Engineer: How does an antibody grip a helical surface where lysines, arginine and histidines crowd around leucines and a phenylalanine? It has to cover greasy side chains without stranding the charges beside them. The target is the Spo0E like sporulation regulatory protein.

Target sequence: MYYNFTSNIMGKGSFSIEMEMGQLHNKIEHKKKELMQLVARHGLGHNKVLLFSRDLDILINKFMNIKDKVYK

Starting antibody Fv: VH: QVQLVQSGAEVKKPGASVKVSCKVSGYTNNFYTTHWVRQAPGKGLEWMGGFYVESGITIYAQKFQGRVTMTEDTSTDTAYMELSSLRSEDTAVYYCATNDDWGIHFNWLDPWGQGTLVTVSS VL: QSVVTQPPSVSAAPGQKVTISCSGSSSNIGRNDVSWYQQLPGTAPKLLIYDNNKRPSGIPDRFSGSKSGTSATLGITGLQTGDEADYYCGTDDDDLVPLVFGGGTKLTVL

Analyst: All the structures and binding effects here come from calculation, not experiment. Numbering runs sequentially along each chain. The starting design, our initial running best, has no reliable predicted pose, so its contacts are unknown.

Engineer: What happens with heavy-chain Y52S in CDR-H2 and light-chain D94V in CDR-L3?

Analyst: Predicted binding is reduced. One mutation removes an aromatic ring and the other a charge, but with no dependable pose I can't say which matters.

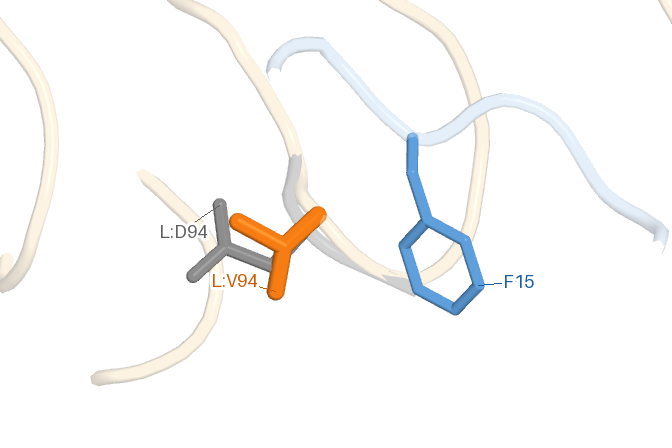
Light-chain D94V near target Phe15, with the old binder laid onto the new pose; in close-ups the old side chain is gray, the new one orange and target residues blue. Here and below, any dashes link polar atoms that lie close in one sampled model; a bond that most other predictions lack is treated as absent in the text.

Engineer: And heavy-chain E54D in CDR-H2 with W102V in CDR-H3?

Analyst: Predicted affinity falls. Both side chains shrink, and the pose remains too uncertain to explain the result.

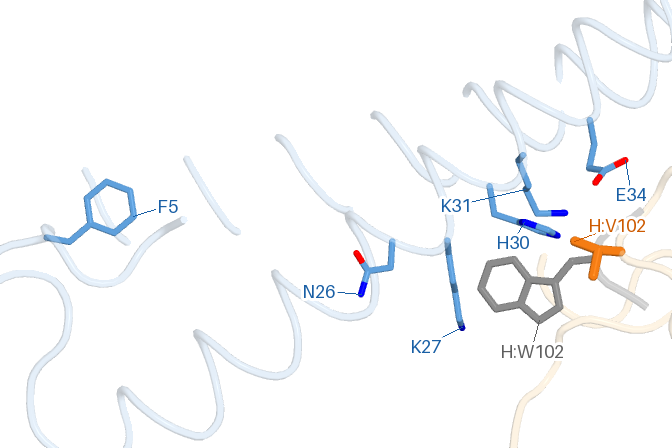
Heavy-chain W102V with target residues including Lys27, His30, Lys31 and Glu34.

Engineer: Suppose we add a methyl group with heavy-chain G103A in CDR-H3, alongside light-chain D94L?

Analyst: That ranks lower than the start, again without trustworthy contacts. Both hydrophobic replacements of light-chain Asp94 have now lost, though each had a companion mutation.

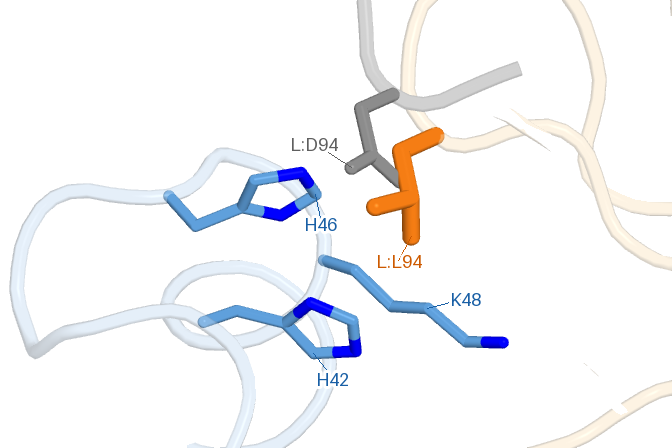
Light-chain D94L with target His42, His46 and Lys48.

Engineer: What about trimming CDR-H2 with heavy-chain Y52S and I57V?

Analyst: Predicted affinity decreases. The model still can't place the antibody reliably, so no contact accounts for it.

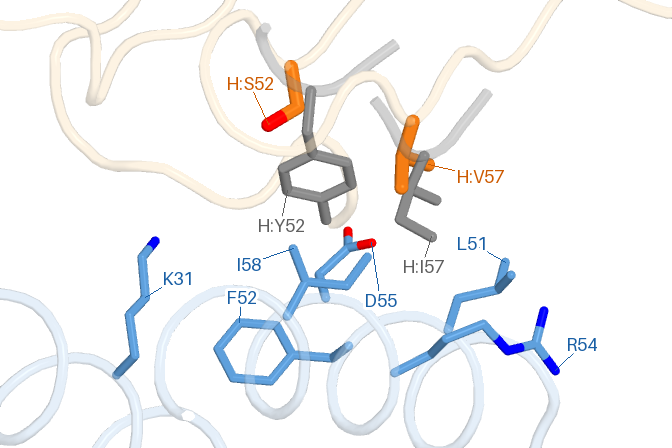
Heavy-chain I57V and Y52S with target residues including Leu51, Phe52 and Asp55.

Engineer: The next step pairs heavy-chain I57T with light-chain R31D, a charge reversal in CDR-L1.

Analyst: Predicted binding is improved, and this becomes the running best. There is now a credible pose. Heavy-chain Thr57 rests against target Asp55 and hydrogen-bonds to it, while light-chain Asp31 forms a salt bridge with target Arg41. Isoleucine offers no hydroxyl, and an arginine would probably repel Arg41, so either mutation could be responsible.

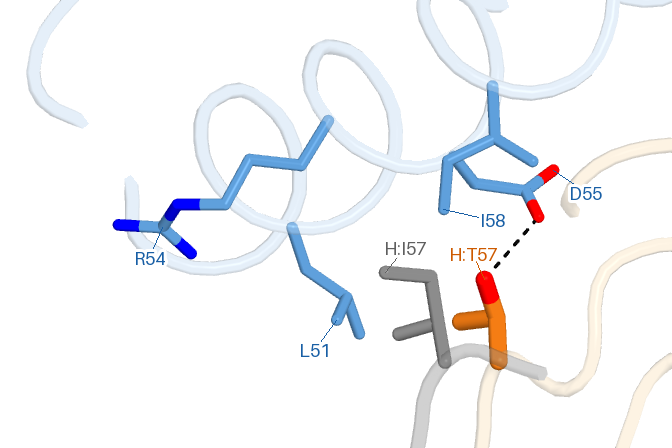
Heavy-chain I57T with target Leu51, Arg54, Asp55 and Ile58.

Engineer: In that pose, heavy-chain Tyr52 lies against target Lys31 and Phe52, and light-chain Leu96 grazes target Lys48. How do Y52M and L96G fare?

Analyst: They rank lower, and the pose becomes uncertain. Losing the ring may cost packing, or glycine may loosen CDR-L3; this step can't separate the two.

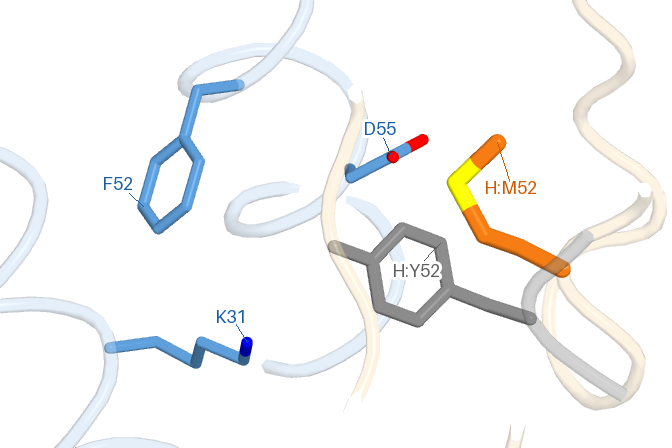
Heavy-chain Y52M with target Lys31, Phe52 and Asp55.

Engineer: Heavy-chain Thr28 in CDR-H1 just brushes target Lys12, and light-chain Asp92 makes a salt bridge with target Lys48. What do T28N and D92G do?

Analyst: Predicted affinity falls sharply, and no reliable pose remains. Glycine cannot make that salt bridge, which makes D92G the likelier cause, though it isn't tested alone.

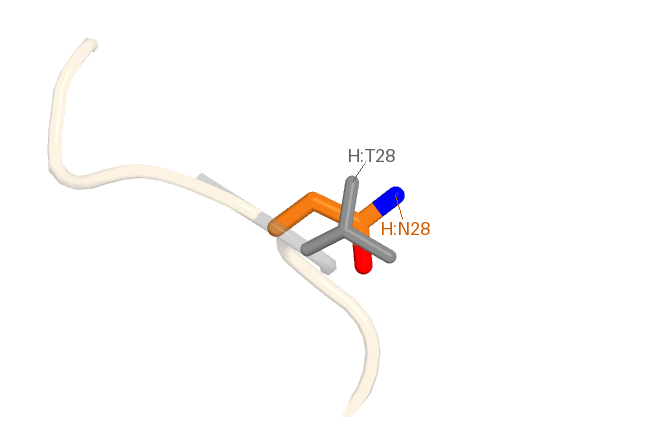
Heavy-chain T28N, with no target residue close enough to be drawn.

Engineer: Then heavy-chain S55R and W102I? Ser55 hydrogen-bonds to target Asp55 and touches target Ile58, while Trp102 leans on target Lys27 and Leu59.

Analyst: Predicted binding is greatly reduced, with no trustworthy placement. Arginine could pair with an aspartate in principle, but it may be too long for a spot that serine fits. Isoleucine also changes the shape offered to the target's lysine.

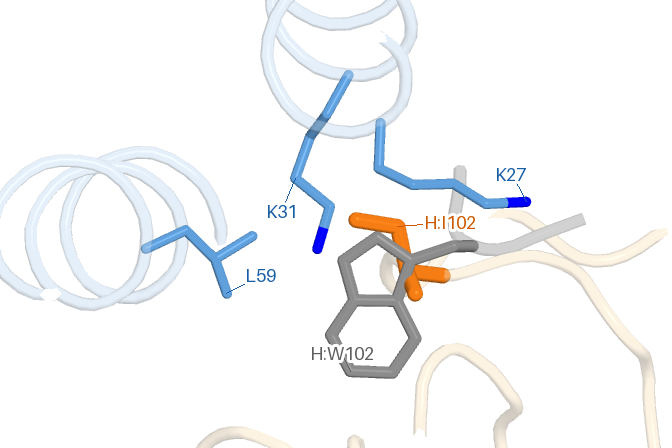
Heavy-chain W102I with target Lys27, Lys31 and Leu59, the variant laid onto the earlier design's pose.

Engineer: Heavy-chain Gly103 lightly touches target His30, Lys31 and Glu34, and light-chain Leu96 still skims target Lys48. What of G103L with L96I?

Analyst: Predicted affinity is much lower and the pose is in doubt. Glycine may let CDR-H3 approach the helix or bend in a way leucine cannot. That would fit the earlier alanine result, although both came in pairs.

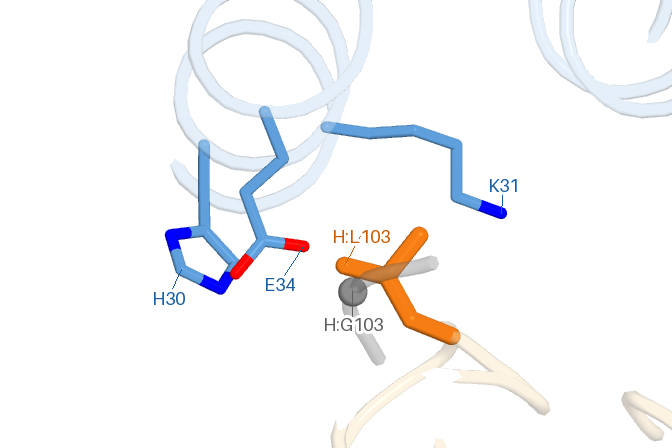
Heavy-chain G103L with target His30, Lys31 and Glu34, the variant laid onto the earlier design's pose.

Engineer: Consider heavy-chain Y27F and I59G. Tyr27 has only a glancing contact with target Lys12, and Ile59 sits on target Leu51 and Phe52.

Analyst: The pair ranks far lower, without a dependable pose. Y27F removes just a hydroxyl, whereas I59G removes a whole side chain from a hydrophobic patch, so I suspect the latter.

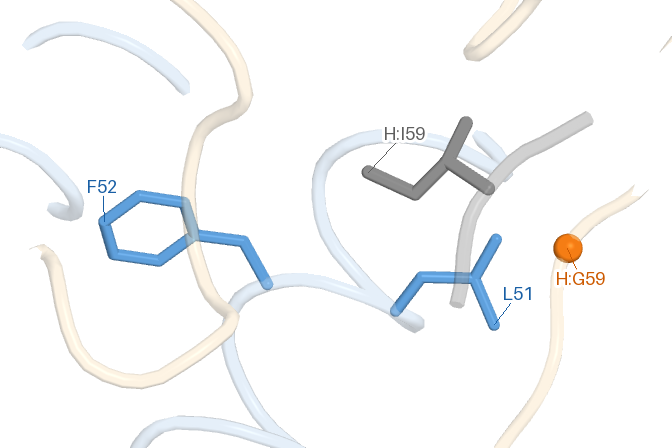
Heavy-chain I59G with target Leu51 and Phe52.

Engineer: How about heavy-chain W102N with light-chain P98A? The tryptophan covers target Lys27 and Leu59, and the proline hardly reaches target Lys48.

Analyst: Predicted affinity rises substantially, giving a new running best. Heavy-chain Asn102 only brushes target Lys27 and Lys31, and light-chain Ala98 makes no lasting contact, so their own contacts don't explain it.

Elsewhere, the backbone of heavy-chain Ile104 gains a hydrogen bond to target Lys48, and heavy-chain Phe106 settles on target Phe52. The backbone bond to target Lys27 passes from heavy-chain Asp100 to Asp101. Hydrogen bonds from heavy-chain Asp101 to target His30 and from the light-chain Asp93 backbone to target Lys48 disappear. Either mutation may let the loops seat differently.

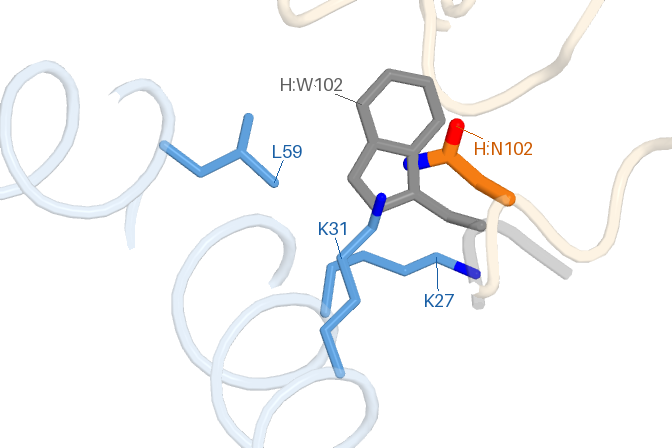
Heavy-chain W102N with target Lys27, Lys31 and Leu59.

Engineer: Light-chain Asp31 pairs with target Arg41. Light-chain Asp94 forms salt bridges with target Arg41 and Lys48 and hydrogen-bonds to target His42. What happens with D31E and D94Y?

Analyst: Predicted affinity decreases steeply, and the pose is no longer reliable. Glutamate keeps the charge at greater length, but tyrosine gives up an acid serving three partners. That seems the larger loss, and it agrees with the valine and leucine results.

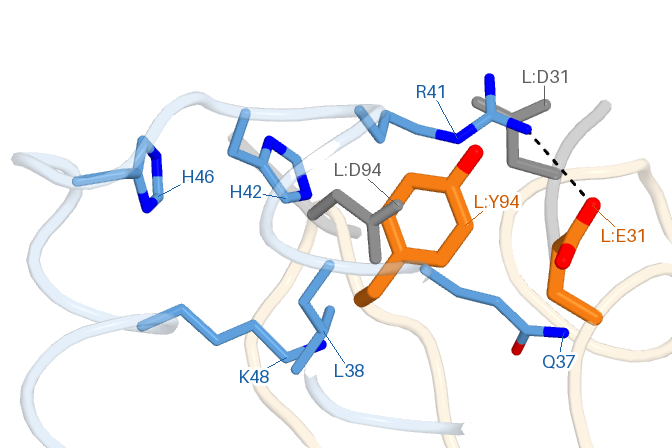
Light-chain D94Y and D31E with target residues including Arg41, His42, His46 and Lys48.

Engineer: Heavy-chain Tyr52 now rests on target Phe52, and heavy-chain Asn102 sits at the edge of target Lys27 and Lys31. What do you get from Y52L and N102Y?

Analyst: Predicted affinity is higher, so this takes over as the running best. Heavy-chain Leu52 makes only light contact with target Lys31, Phe52 and Asp55, while heavy-chain Tyr102 lies against both lysines. A ring can cover their hydrocarbon stems, which may help. But tryptophan was here in a lower-ranked design, so aromaticity can't be the whole story, and Y52L may contribute.

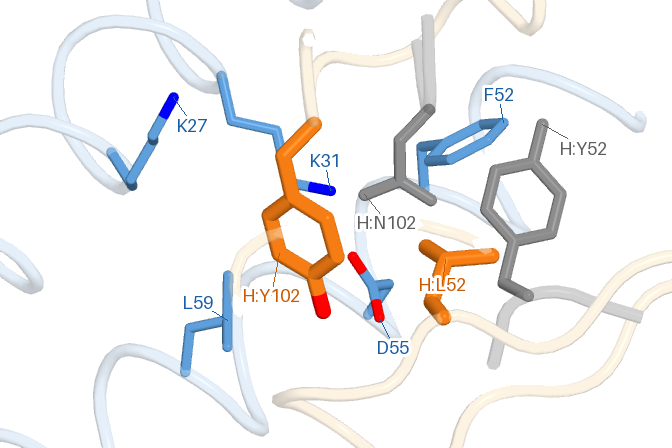
Heavy-chain N102Y and Y52L with target Lys27, Lys31, Phe52, Asp55 and Leu59.

Engineer: Take heavy-chain S55T and I104P. Ser55 bonds to target Asp55 and touches Ile58 and Leu59. Ile104 nestles against target Glu34, Leu38 and Phe52, with backbone hydrogen bonds to Glu34 and Lys48.

Analyst: Predicted binding is reduced. Heavy-chain Thr55 keeps the serine's contacts, but Pro104 retains only target Phe52 and loses both backbone bonds. Proline has no amide hydrogen to donate, which probably matters. The light-chain Asp31 backbone gains a bond to target Arg41, while heavy-chain Phe31 and Thr57 lose packing on target Gln23 and Asp55, respectively.

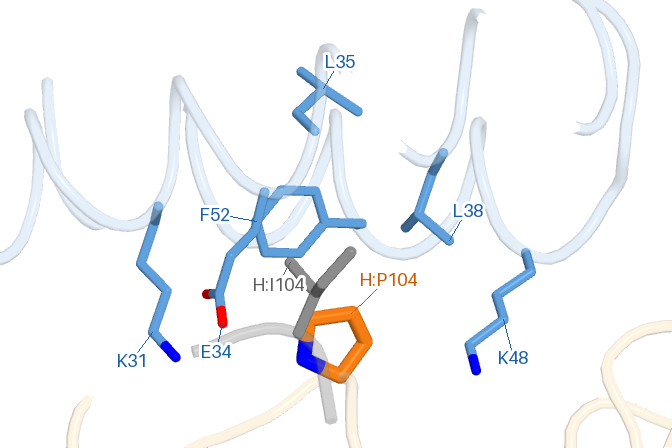
Heavy-chain I104P with target residues including Glu34, Leu38, Lys48 and Phe52.

Engineer: And if heavy-chain I104P comes with L109I instead? Ile104 starts with those same contacts, and Leu109 has no persistent contact with the target.

Analyst: Predicted affinity falls here too. Heavy-chain Ile109 makes no lasting contact either. This time Pro104 keeps the packing and the bond to target Lys48, yet the bond to target Glu34 is missing again, suggesting a cost common to both steps. Heavy-chain Gly103 also loses its backbone bond to target Lys31, and heavy-chain Ser55 comes off target Leu59.

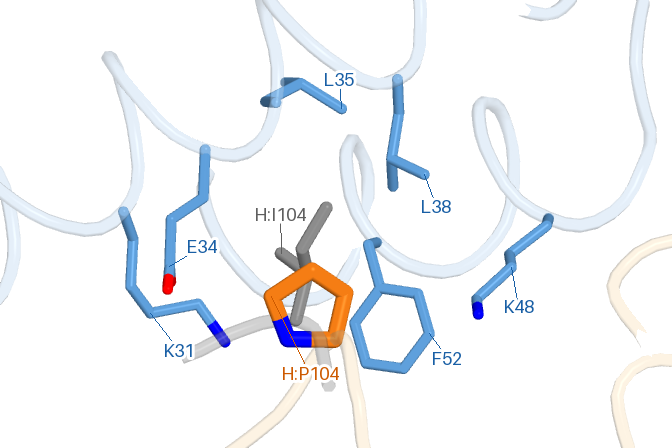
Heavy-chain I104P with target residues including Lys31, Glu34, Leu38 and Lys48.

Engineer: What about light-chain D94I and D95N? Asp94 engages target Arg41, His42 and Lys48, and Asp95 hydrogen-bonds to target His46.

Analyst: That ranks much lower, with no convincing pose. Asparagine can still hydrogen-bond, but the pair strips two negative charges from a loop facing basic residues. Every replacement of light-chain Asp94 so far has been in a losing pair, which points toward a need for its carboxylate.

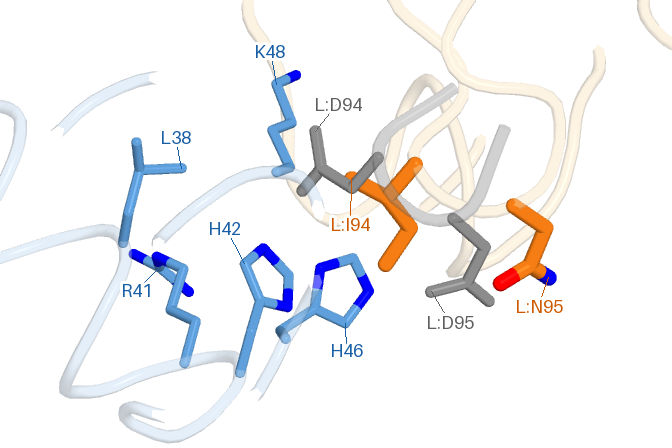
Light-chain D94I and D95N with target Leu38, Arg41, His42, His46 and Lys48.

Engineer: And heavy-chain S55L with F106Y? Ser55 has its hydrogen bond to target Asp55 beside Ile58 and Leu59, and Phe106 rests on target Phe52.

Analyst: Predicted affinity is far lower, and the pose shifts. Heavy-chain Leu55 touches the same three residues but cannot make the hydrogen bond, and Tyr106 has no stable contact. Leucine against a carboxylate and a hydroxyl at a hydrophobic patch are both plausible mismatches.

In the shifted pose, heavy-chain Leu52, Glu54 and Asp101 gain contacts with target Asp55, Lys62 and Lys31, respectively. These evidently don't compensate, and heavy-chain Phe31, Glu54 and Thr57 lose packing on target Lys27, Leu59 and Asp55.

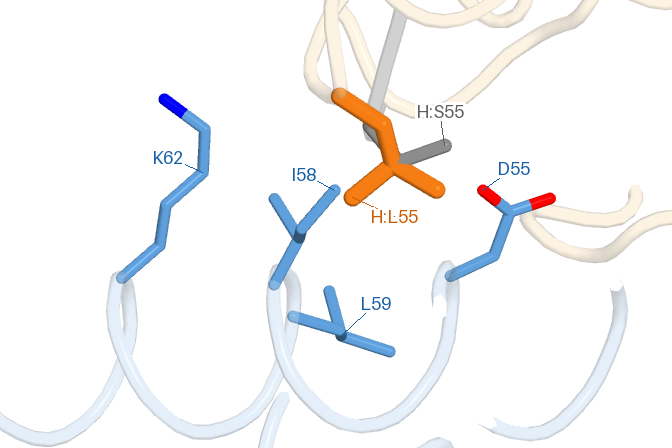
Heavy-chain S55L with target Asp55, Ile58, Leu59 and Lys62.

Engineer: Which design comes out on top?

Analyst: The one carrying heavy-chain Y52L, I57T and W102Y, reached by way of asparagine, plus light-chain R31D and P98A. It ranks far higher than the start, and its predicted interface is well defined.

Final sequence: VH: QVQLVQSGAEVKKPGASVKVSCKVSGYTNNFYTTHWVRQAPGKGLEWMGGFLVESGTTIYAQKFQGRVTMTEDTSTDTAYMELSSLRSEDTAVYYCATNDDYGIHFNWLDPWGQGTLVTVSS VL: QSVVTQPPSVSAAPGQKVTISCSGSSSNIGDNDVSWYQQLPGTAPKLLIYDNNKRPSGIPDRFSGSKSGTSATLGITGLQTGDEADYYCGTDDDDLVALVFGGGTKLTVL

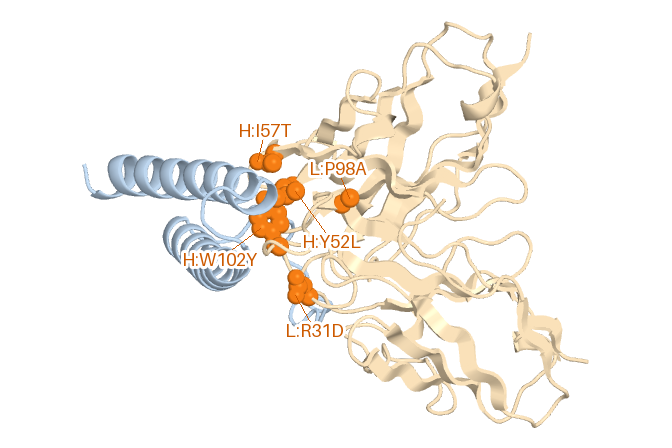
The whole final complex, with the target pale blue, the binder pale orange and side chains that differ from the start as orange spheres.

Engineer: So what does this target want from a binder?

Analyst: The predictions favor acids facing its basic residues. Light-chain Asp31, Asp92 and Asp94 pair with target Arg41 and Lys48, and light-chain Asp95 bonds to target His46. Heavy-chain Glu54 and framework Asp77 reach target Lys62 and Lys12. Target Asp55 is best met by small hydroxyl side chains, heavy-chain Ser55 and Thr57.

They also favor hydrophobic cover for target Leu38, Leu51 and Phe52, supplied by heavy-chain Ile59, Ile104 and Phe106, with the rings of heavy-chain Phe31 and Tyr102 against target Lys27. The CDR-H3 backbone bonds to target Lys27, Lys31, Glu34 and Lys48, apparently helped by glycine at heavy-chain 103 and a free amide hydrogen at 104.

Since the mutations all came in pairs, individual effects remain inferences. Still, the predictions argue against removing the CDR-L3 acids and, in the heavy chain, against bulk at 55 or 103, glycine at 59, proline at 104 and an added hydroxyl at 106.